Mutating a minibinder against an ArsR family regulator

The target is a putative ArsR family transcriptional regulator from Actinomycetes.

Target sequence: MTDRPPPRTDCCAPRNTELMPGDRASTLAALFKALADPSRVRLLSYLASARGGTVCACHLPGELGISQPTLSHHLKKLVDAGIITREQRGRWAHYAVVPERLDLARTYLGESLNTSPDDSRPT

Starting binder sequence: SPEEDERILNLAVEVARRAKEKKERGSVTFEETVEMAKRLGREFGVDSDAIAAAVAVVAYYYLNN

A model of the two together, with the target as the first chain:
């Protein structure tokens, strides 16, 4: 007759050991926000598809149909977020994707989808 | 804001979960993943279609790499 579940007294208590640290959460959300622009998604896709791993900036405005100042703005946003690198090679800058930055999000998704240990309880 | 950041991350996990399930039952395209992200974004309080598309890019990359 007293088979009530125990009261959940921790609904208001902090659970700081089970939650993602705030700095990791902020870092991952910044990655998504840096990609939250149609031009930046197209730019990243183009750079990720490039044969040889780097792309010279000289043809990017034509390929993307955007002005040079607009392109420079988007490239700076991606560089500042650590998603791509910039290297000056002679007269032209070259850009490459940083796979390790994208792997932060991939690792988080893999951890989130694979951390359901309650399914291991016998029925 | 921290609340917005949490909603974006929760959306990303749910989009990845559902896209993975669909891929396991057949296939999933990038366009389907984007539409899924936009739909779920409204439920998660992520109203930006651009953020939802970014979520879909990362989720789709995860499934195929």
């Amino acid at each position: 007759m007293t088979d009530r579940p125990p009261p959940r007294t921790d609904c208001c208590a902090p659970r700081n050991t089970e939650l993602m640290p705030g700095d990791r959460a902020s870092t991952l959300a910044a990655l998504f926000k840096a990609l939250a622009d149609p031009s930046r998604v197209r730019l990243l896709s183009y750079l990720a598809s490039a044969r040889g791993g780097t792309v010279c900036a000289c043809h990017l405005p034509g390929e993307l149909g955007i002005s040079q100042p607009t392109l420079s703005h988007h490239l700076k946003k991606l560089v500042d977020a650590g998603i791509i690198t910039r290297e000056q090679r002679g007269r032209w800058a070259h850009y490459a994707v940083v796979p390790e930055r994208l792997d932060l999000a991939r690792t988080y998704l893999g951890e989130s989808l694979n951390t359901s240990p309650d399914d291991s309880r016998p029925t | 804001s921290p609340e917005e950041d949490e909603r974006i991350l929760n959306l990303a996990v749910e989009v990845a979960r559902r896209a993975k399930e669909k891929k396991e039952r057949g296939s999933v395209t990038f366009e389907e993943t984007v539409e899924m992200a936009k739909r779920l974004g409204r439920e998660f309080g992520v109203d930006s279609d651009a953020i939802a598309a970014a979520v879909a890019v990362v989720a789709y990359y995860y499934l195929n790499n």

All structures and effects here come from computed models of the complex, compared with one another, and none has been measured.

Step 1. V55, in the binder's third helix, rests against target F32. What does the mutation V55F do?

Prediction: Binding weakens, and the starting sequence remains the working design. The mutant cannot be placed reliably on the target, so its contacts are unknown, but a ring may be too bulky beside F32.

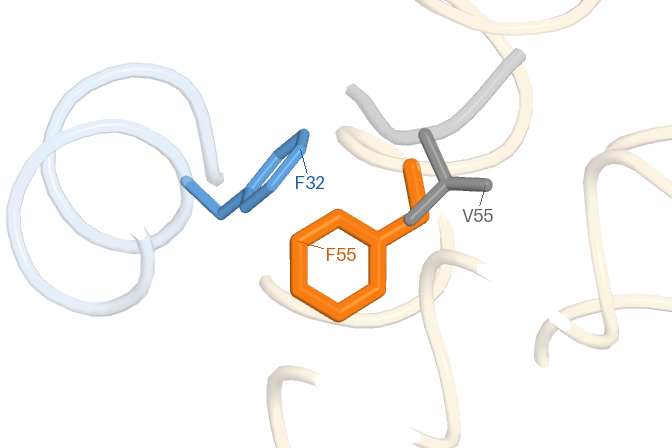
V55F beside target F32, with the old side chain in gray, the new one in orange and the target in blue. In every panel, a dashed line is a polar contact in that particular model; some don't hold up in repeat predictions, and the text doesn't count them.

Step 2. A16, in the binder's first helix, touches target L109. How does A16V fare?

Prediction: Predicted affinity falls, so alanine stays. No trustworthy bound arrangement emerges. Valine may crowd L109, and it also suits a helix less well than alanine.

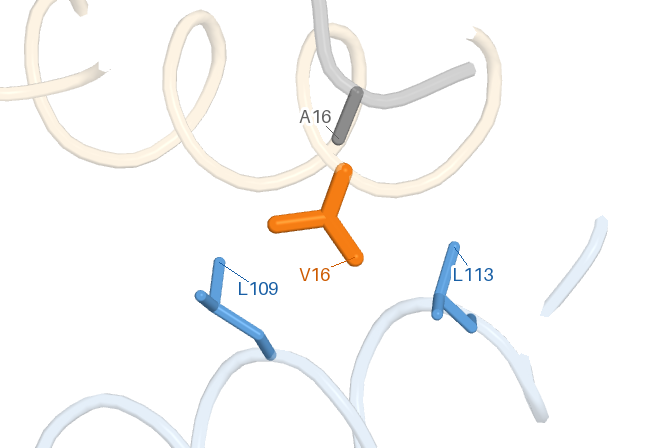
A16V with target L109 and L113.

Step 3. Binder A50, in the third helix, lies against target A36. What follows from A50N?

Prediction: The mutation is predicted to strengthen binding and joins the working design. Asparagine still lies against A36, so the contacts offer no clear explanation.

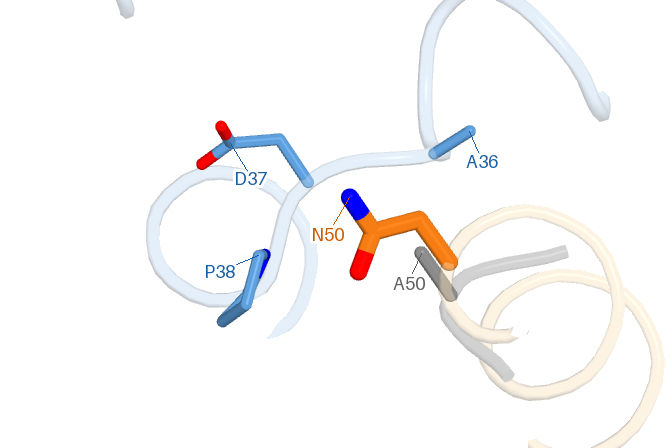
A50N near target A36, D37 and P38.

Step 4. One turn along, binder A54 meets target F32 and L35. What is the effect of A54V?

Prediction: Predicted binding is far weaker, and the mutation is dropped. The modelled complex is too uncertain to read. Alanine probably fits a tight space where extra methyl groups would push the helix away.

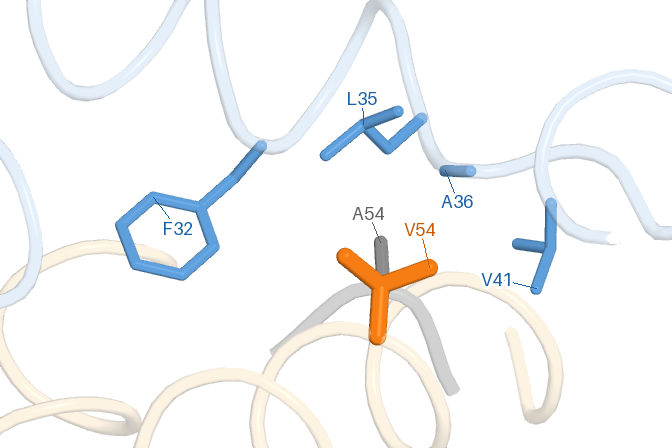
A54V among target F32, L35, A36 and V41.

Step 5. D5, in the binder's first helix, touches target A29 and forms a salt bridge with target K33. What happens with D5Y?

Prediction: The variant is predicted to bind more weakly and is set aside. Tyrosine contacts target S26 and A29, and binder L9 gains target M20, but this packing apparently cannot replace the lost charge pair.

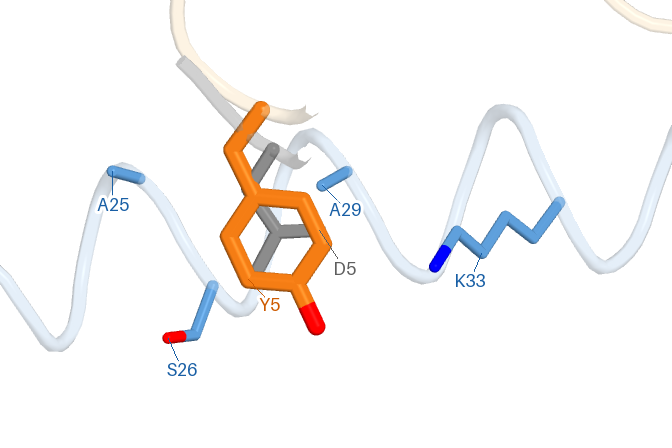
D5Y with target A25, S26, A29 and K33.

Step 6. Binder V13, also in the first helix, sits against target Y108 and S112. How does V13Y compare?

Prediction: Predicted binding is reduced, so valine remains. Tyrosine keeps S112 but loses Y108, which now hydrogen bonds with binder L9 through a backbone group. Valine's compact fit against the Y108 ring seems worth more than that bond.

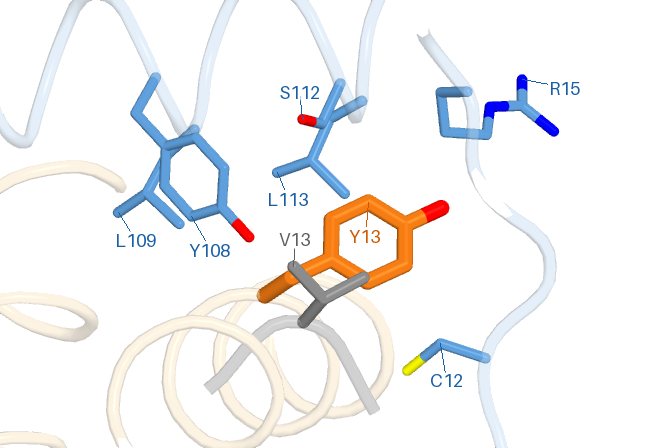
V13Y with target residues including Y108, L109, S112 and L113.

Step 7. Binder D5 still touches target A29 and pairs with target K33. What does D5S do?

Prediction: Predicted affinity falls, and aspartate is retained. Serine only grazes target A25, S26 and A29. With both a large and a small neutral replacement faring worse, the negative charge is probably what matters.

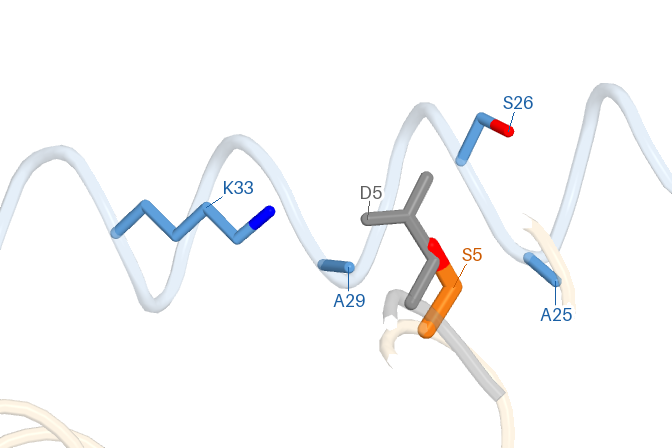
D5S with target A25, S26, A29 and K33.

Step 8. I51, in the binder's third helix, contacts target A36. What comes of I51M?

Prediction: Predicted binding is stronger, and I51M is carried forward with A50N. Methionine keeps A36 and also reaches target F32 and K33. Its longer, flexible chain likely covers more of the aromatic ring and the lysine's nonpolar stem.

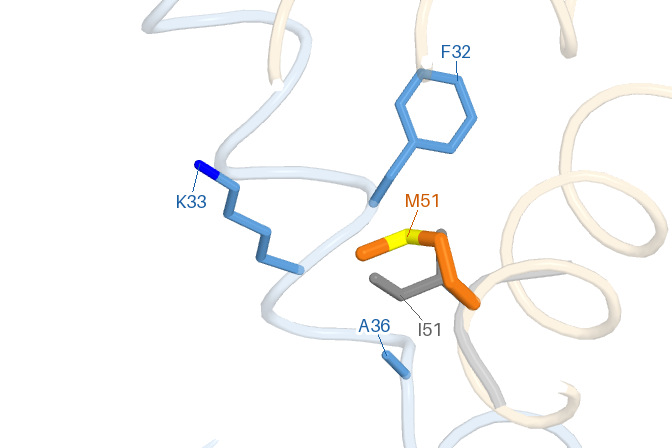
I51M with target F32, K33 and A36, the earlier binder superimposed on the new pose.

Step 9. L9, in the binder's first helix, nestles among target A25, L28, F32 and Y108. How does L9K fare?

Prediction: It is predicted to weaken binding, so leucine stays. Lysine holds A25 and L28 but loses both aromatic partners. Binder I8 and V58 pick up target A29 and L31, respectively, while binder Y62 loses target L109. A charge is probably costly in so hydrophobic a patch.

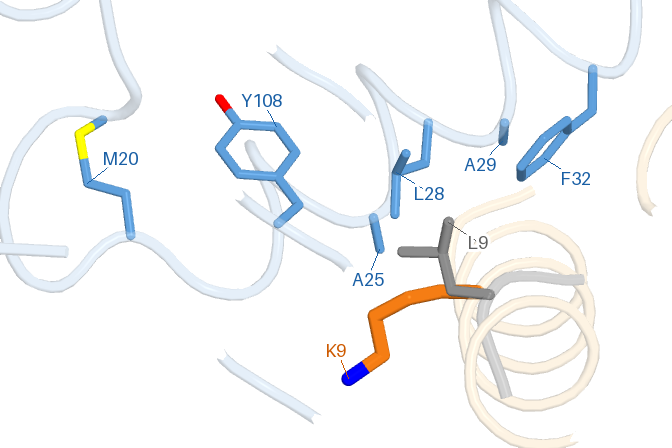
L9K among target M20, A25, L28, A29, F32 and Y108.

Step 10. Binder E6, in the first helix, has no consistent contact with the target. What does E6M do?

Prediction: Predicted affinity rises, and the working design takes E6M. Methionine merely brushes target A25, which explains little. A nonpolar side chain may be preferable to a charge at the rim of the patch around binder L9.

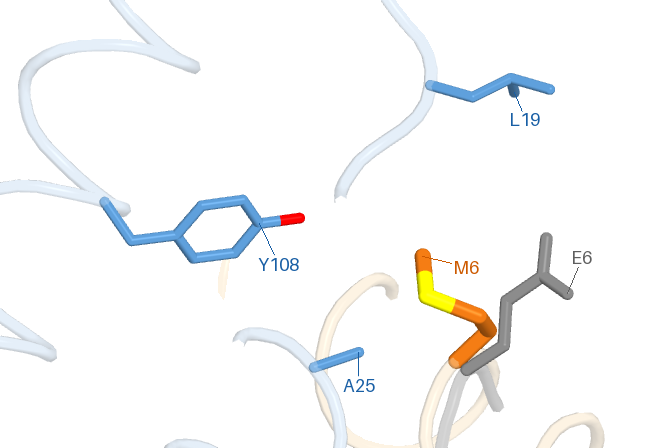
E6M near target L19, A25 and Y108.

Step 11. F30, in the binder's second helix, leans on target V41. What follows from F30N?

Prediction: Predicted binding is essentially unchanged, and phenylalanine is kept. Asparagine makes no lasting target contact, and binder V57 also loses V41, suggesting that these particular contacts contribute little.

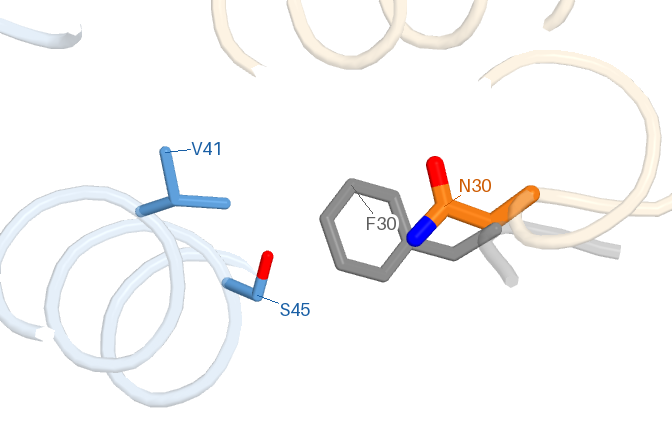
F30N with target V41 and S45.

Step 12. A59, in the binder's third helix, only just reaches target L109. What is the effect of A59L?

Prediction: The variant is predicted to bind much more weakly and is discarded. Leucine finds no stable partner on the target. Binder A16 loses target L109, and binder Y62 loses target G110 and L113, so leucine may shift how the binder's helices sit together.

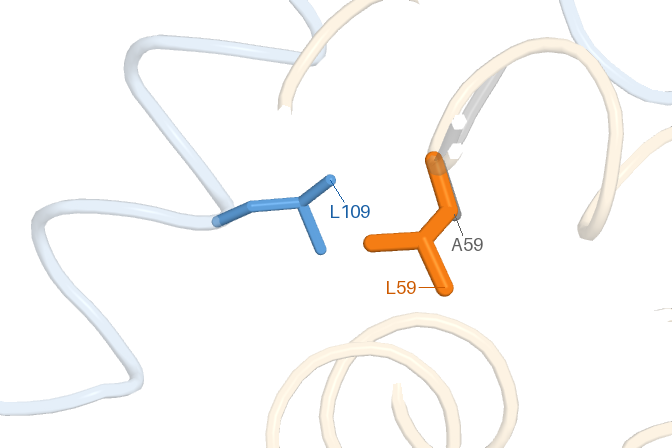
A59L beside target L109.

Step 13. With binder A59 still grazing target L109, what does A59V do?

Prediction: Predicted binding is improved, and A59V enters the working design. Valine touches L109 just as lightly, so the contacts do not account for the gain. Its shape may support the binder's own packing better than that of alanine or leucine.

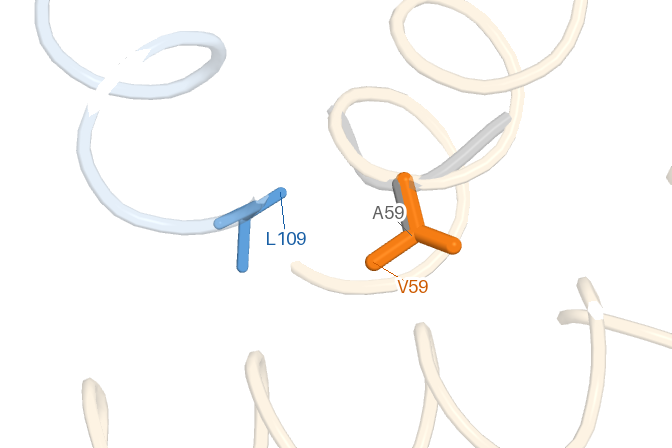
A59V beside target L109.

Step 14. In the binder's third helix, A53 touches target V41, and V58 touches target L31 and F32. How does A53L+V58M fare?

Prediction: The double mutant is predicted to bind more tightly and becomes the working design. L53 covers target P38 and V41, while M58 meets target F32, L35 and L102. Binder Y61 gains a hydrogen bond to target D103 and contact with target R106. Meanwhile, binder N50 loses a contact with target P38, and binder V57 loses target L44 and S45. The longer nonpolar side chains plausibly fill the surface better, though neither mutation can be credited alone.

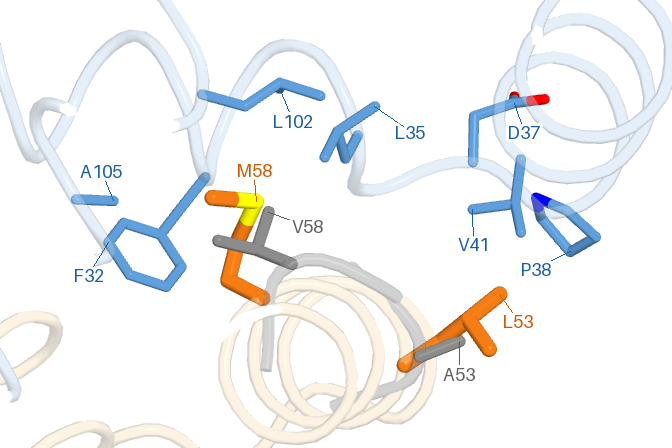
A53L+V58M with target residues including F32, L35, P38, V41 and L102.

Step 15. Binder V59 makes glancing contact with target L109. What happens with V59F?

Prediction: Predicted affinity stays about level, so valine remains. Phenylalanine also just skims L109. Binder Y61 gains a hydrogen bond to the backbone of target P99 while binder A16 loses L109, changes that may offset each other. Since a ring is tolerated, size alone cannot explain the result for leucine.

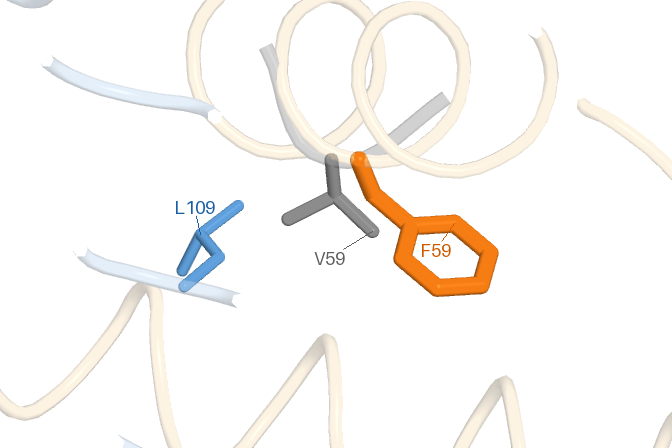
V59F beside target L109.

Step 16. Binder L53 lies over target P38 and V41. How does L53M compare?

Prediction: Predicted binding is about the same, and leucine is kept. Methionine holds both contacts and adds target D37, so either nonpolar chain seems adequate here.

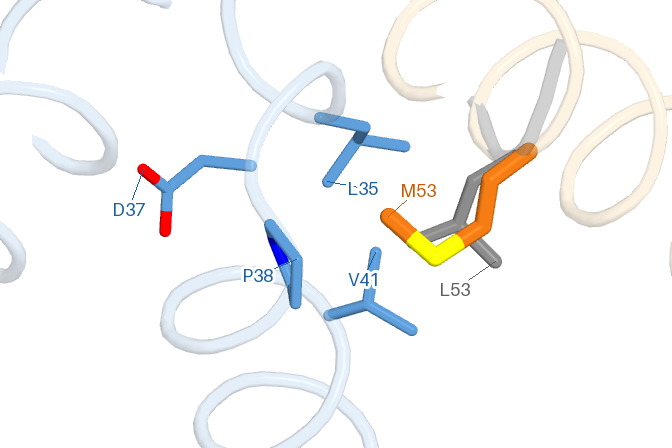
L53M with target L35, D37, P38 and V41.

The best design of the series carries E6M+A50N+I51M+A53L+V58M+A59V. Its interface is modelled with confidence, and its predicted binding is far stronger than that of the start.

Final binder sequence: SPEEDMRILNLAVEVARRAKEKKERGSVTFEETVEMAKRLGREFGVDSDNMALAVAVMVYYYLNN

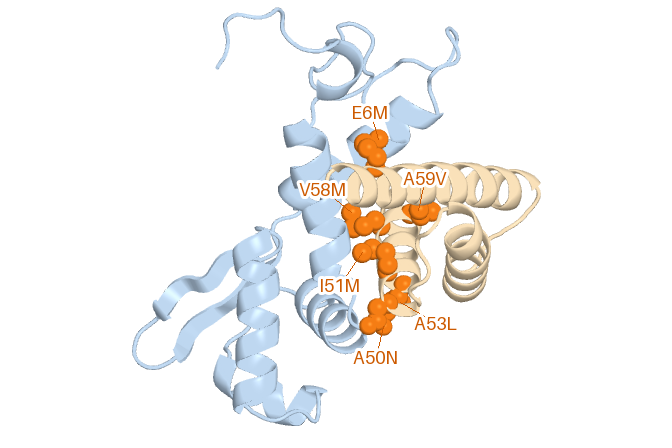
The final complex, with the target in pale blue, the binder in pale orange and the side chains that differ from the start as orange spheres.

The predictions favor a binder whose first and third helices present a mostly nonpolar face around target F32, using binder I8, L9, A12, M51, A54, V55 and M58. Binder V13, A16, R17 and Y62 extend the interface over target Y108 to L113. Two polar links accompany this packing, from binder D5 to target K33 and from binder Y61 to target D103.

On the binder, the favored side chains are aspartate at 5, methionine at 6 and 51, asparagine at 50, and leucine or methionine at 53 together with methionine at 58. Position 59 does well with valine or phenylalanine and poorly with leucine. The predictions also argue against removing the charge at 5, placing lysine at 9, or enlarging the closely fitted V13, A16, V55 and, above all, A54.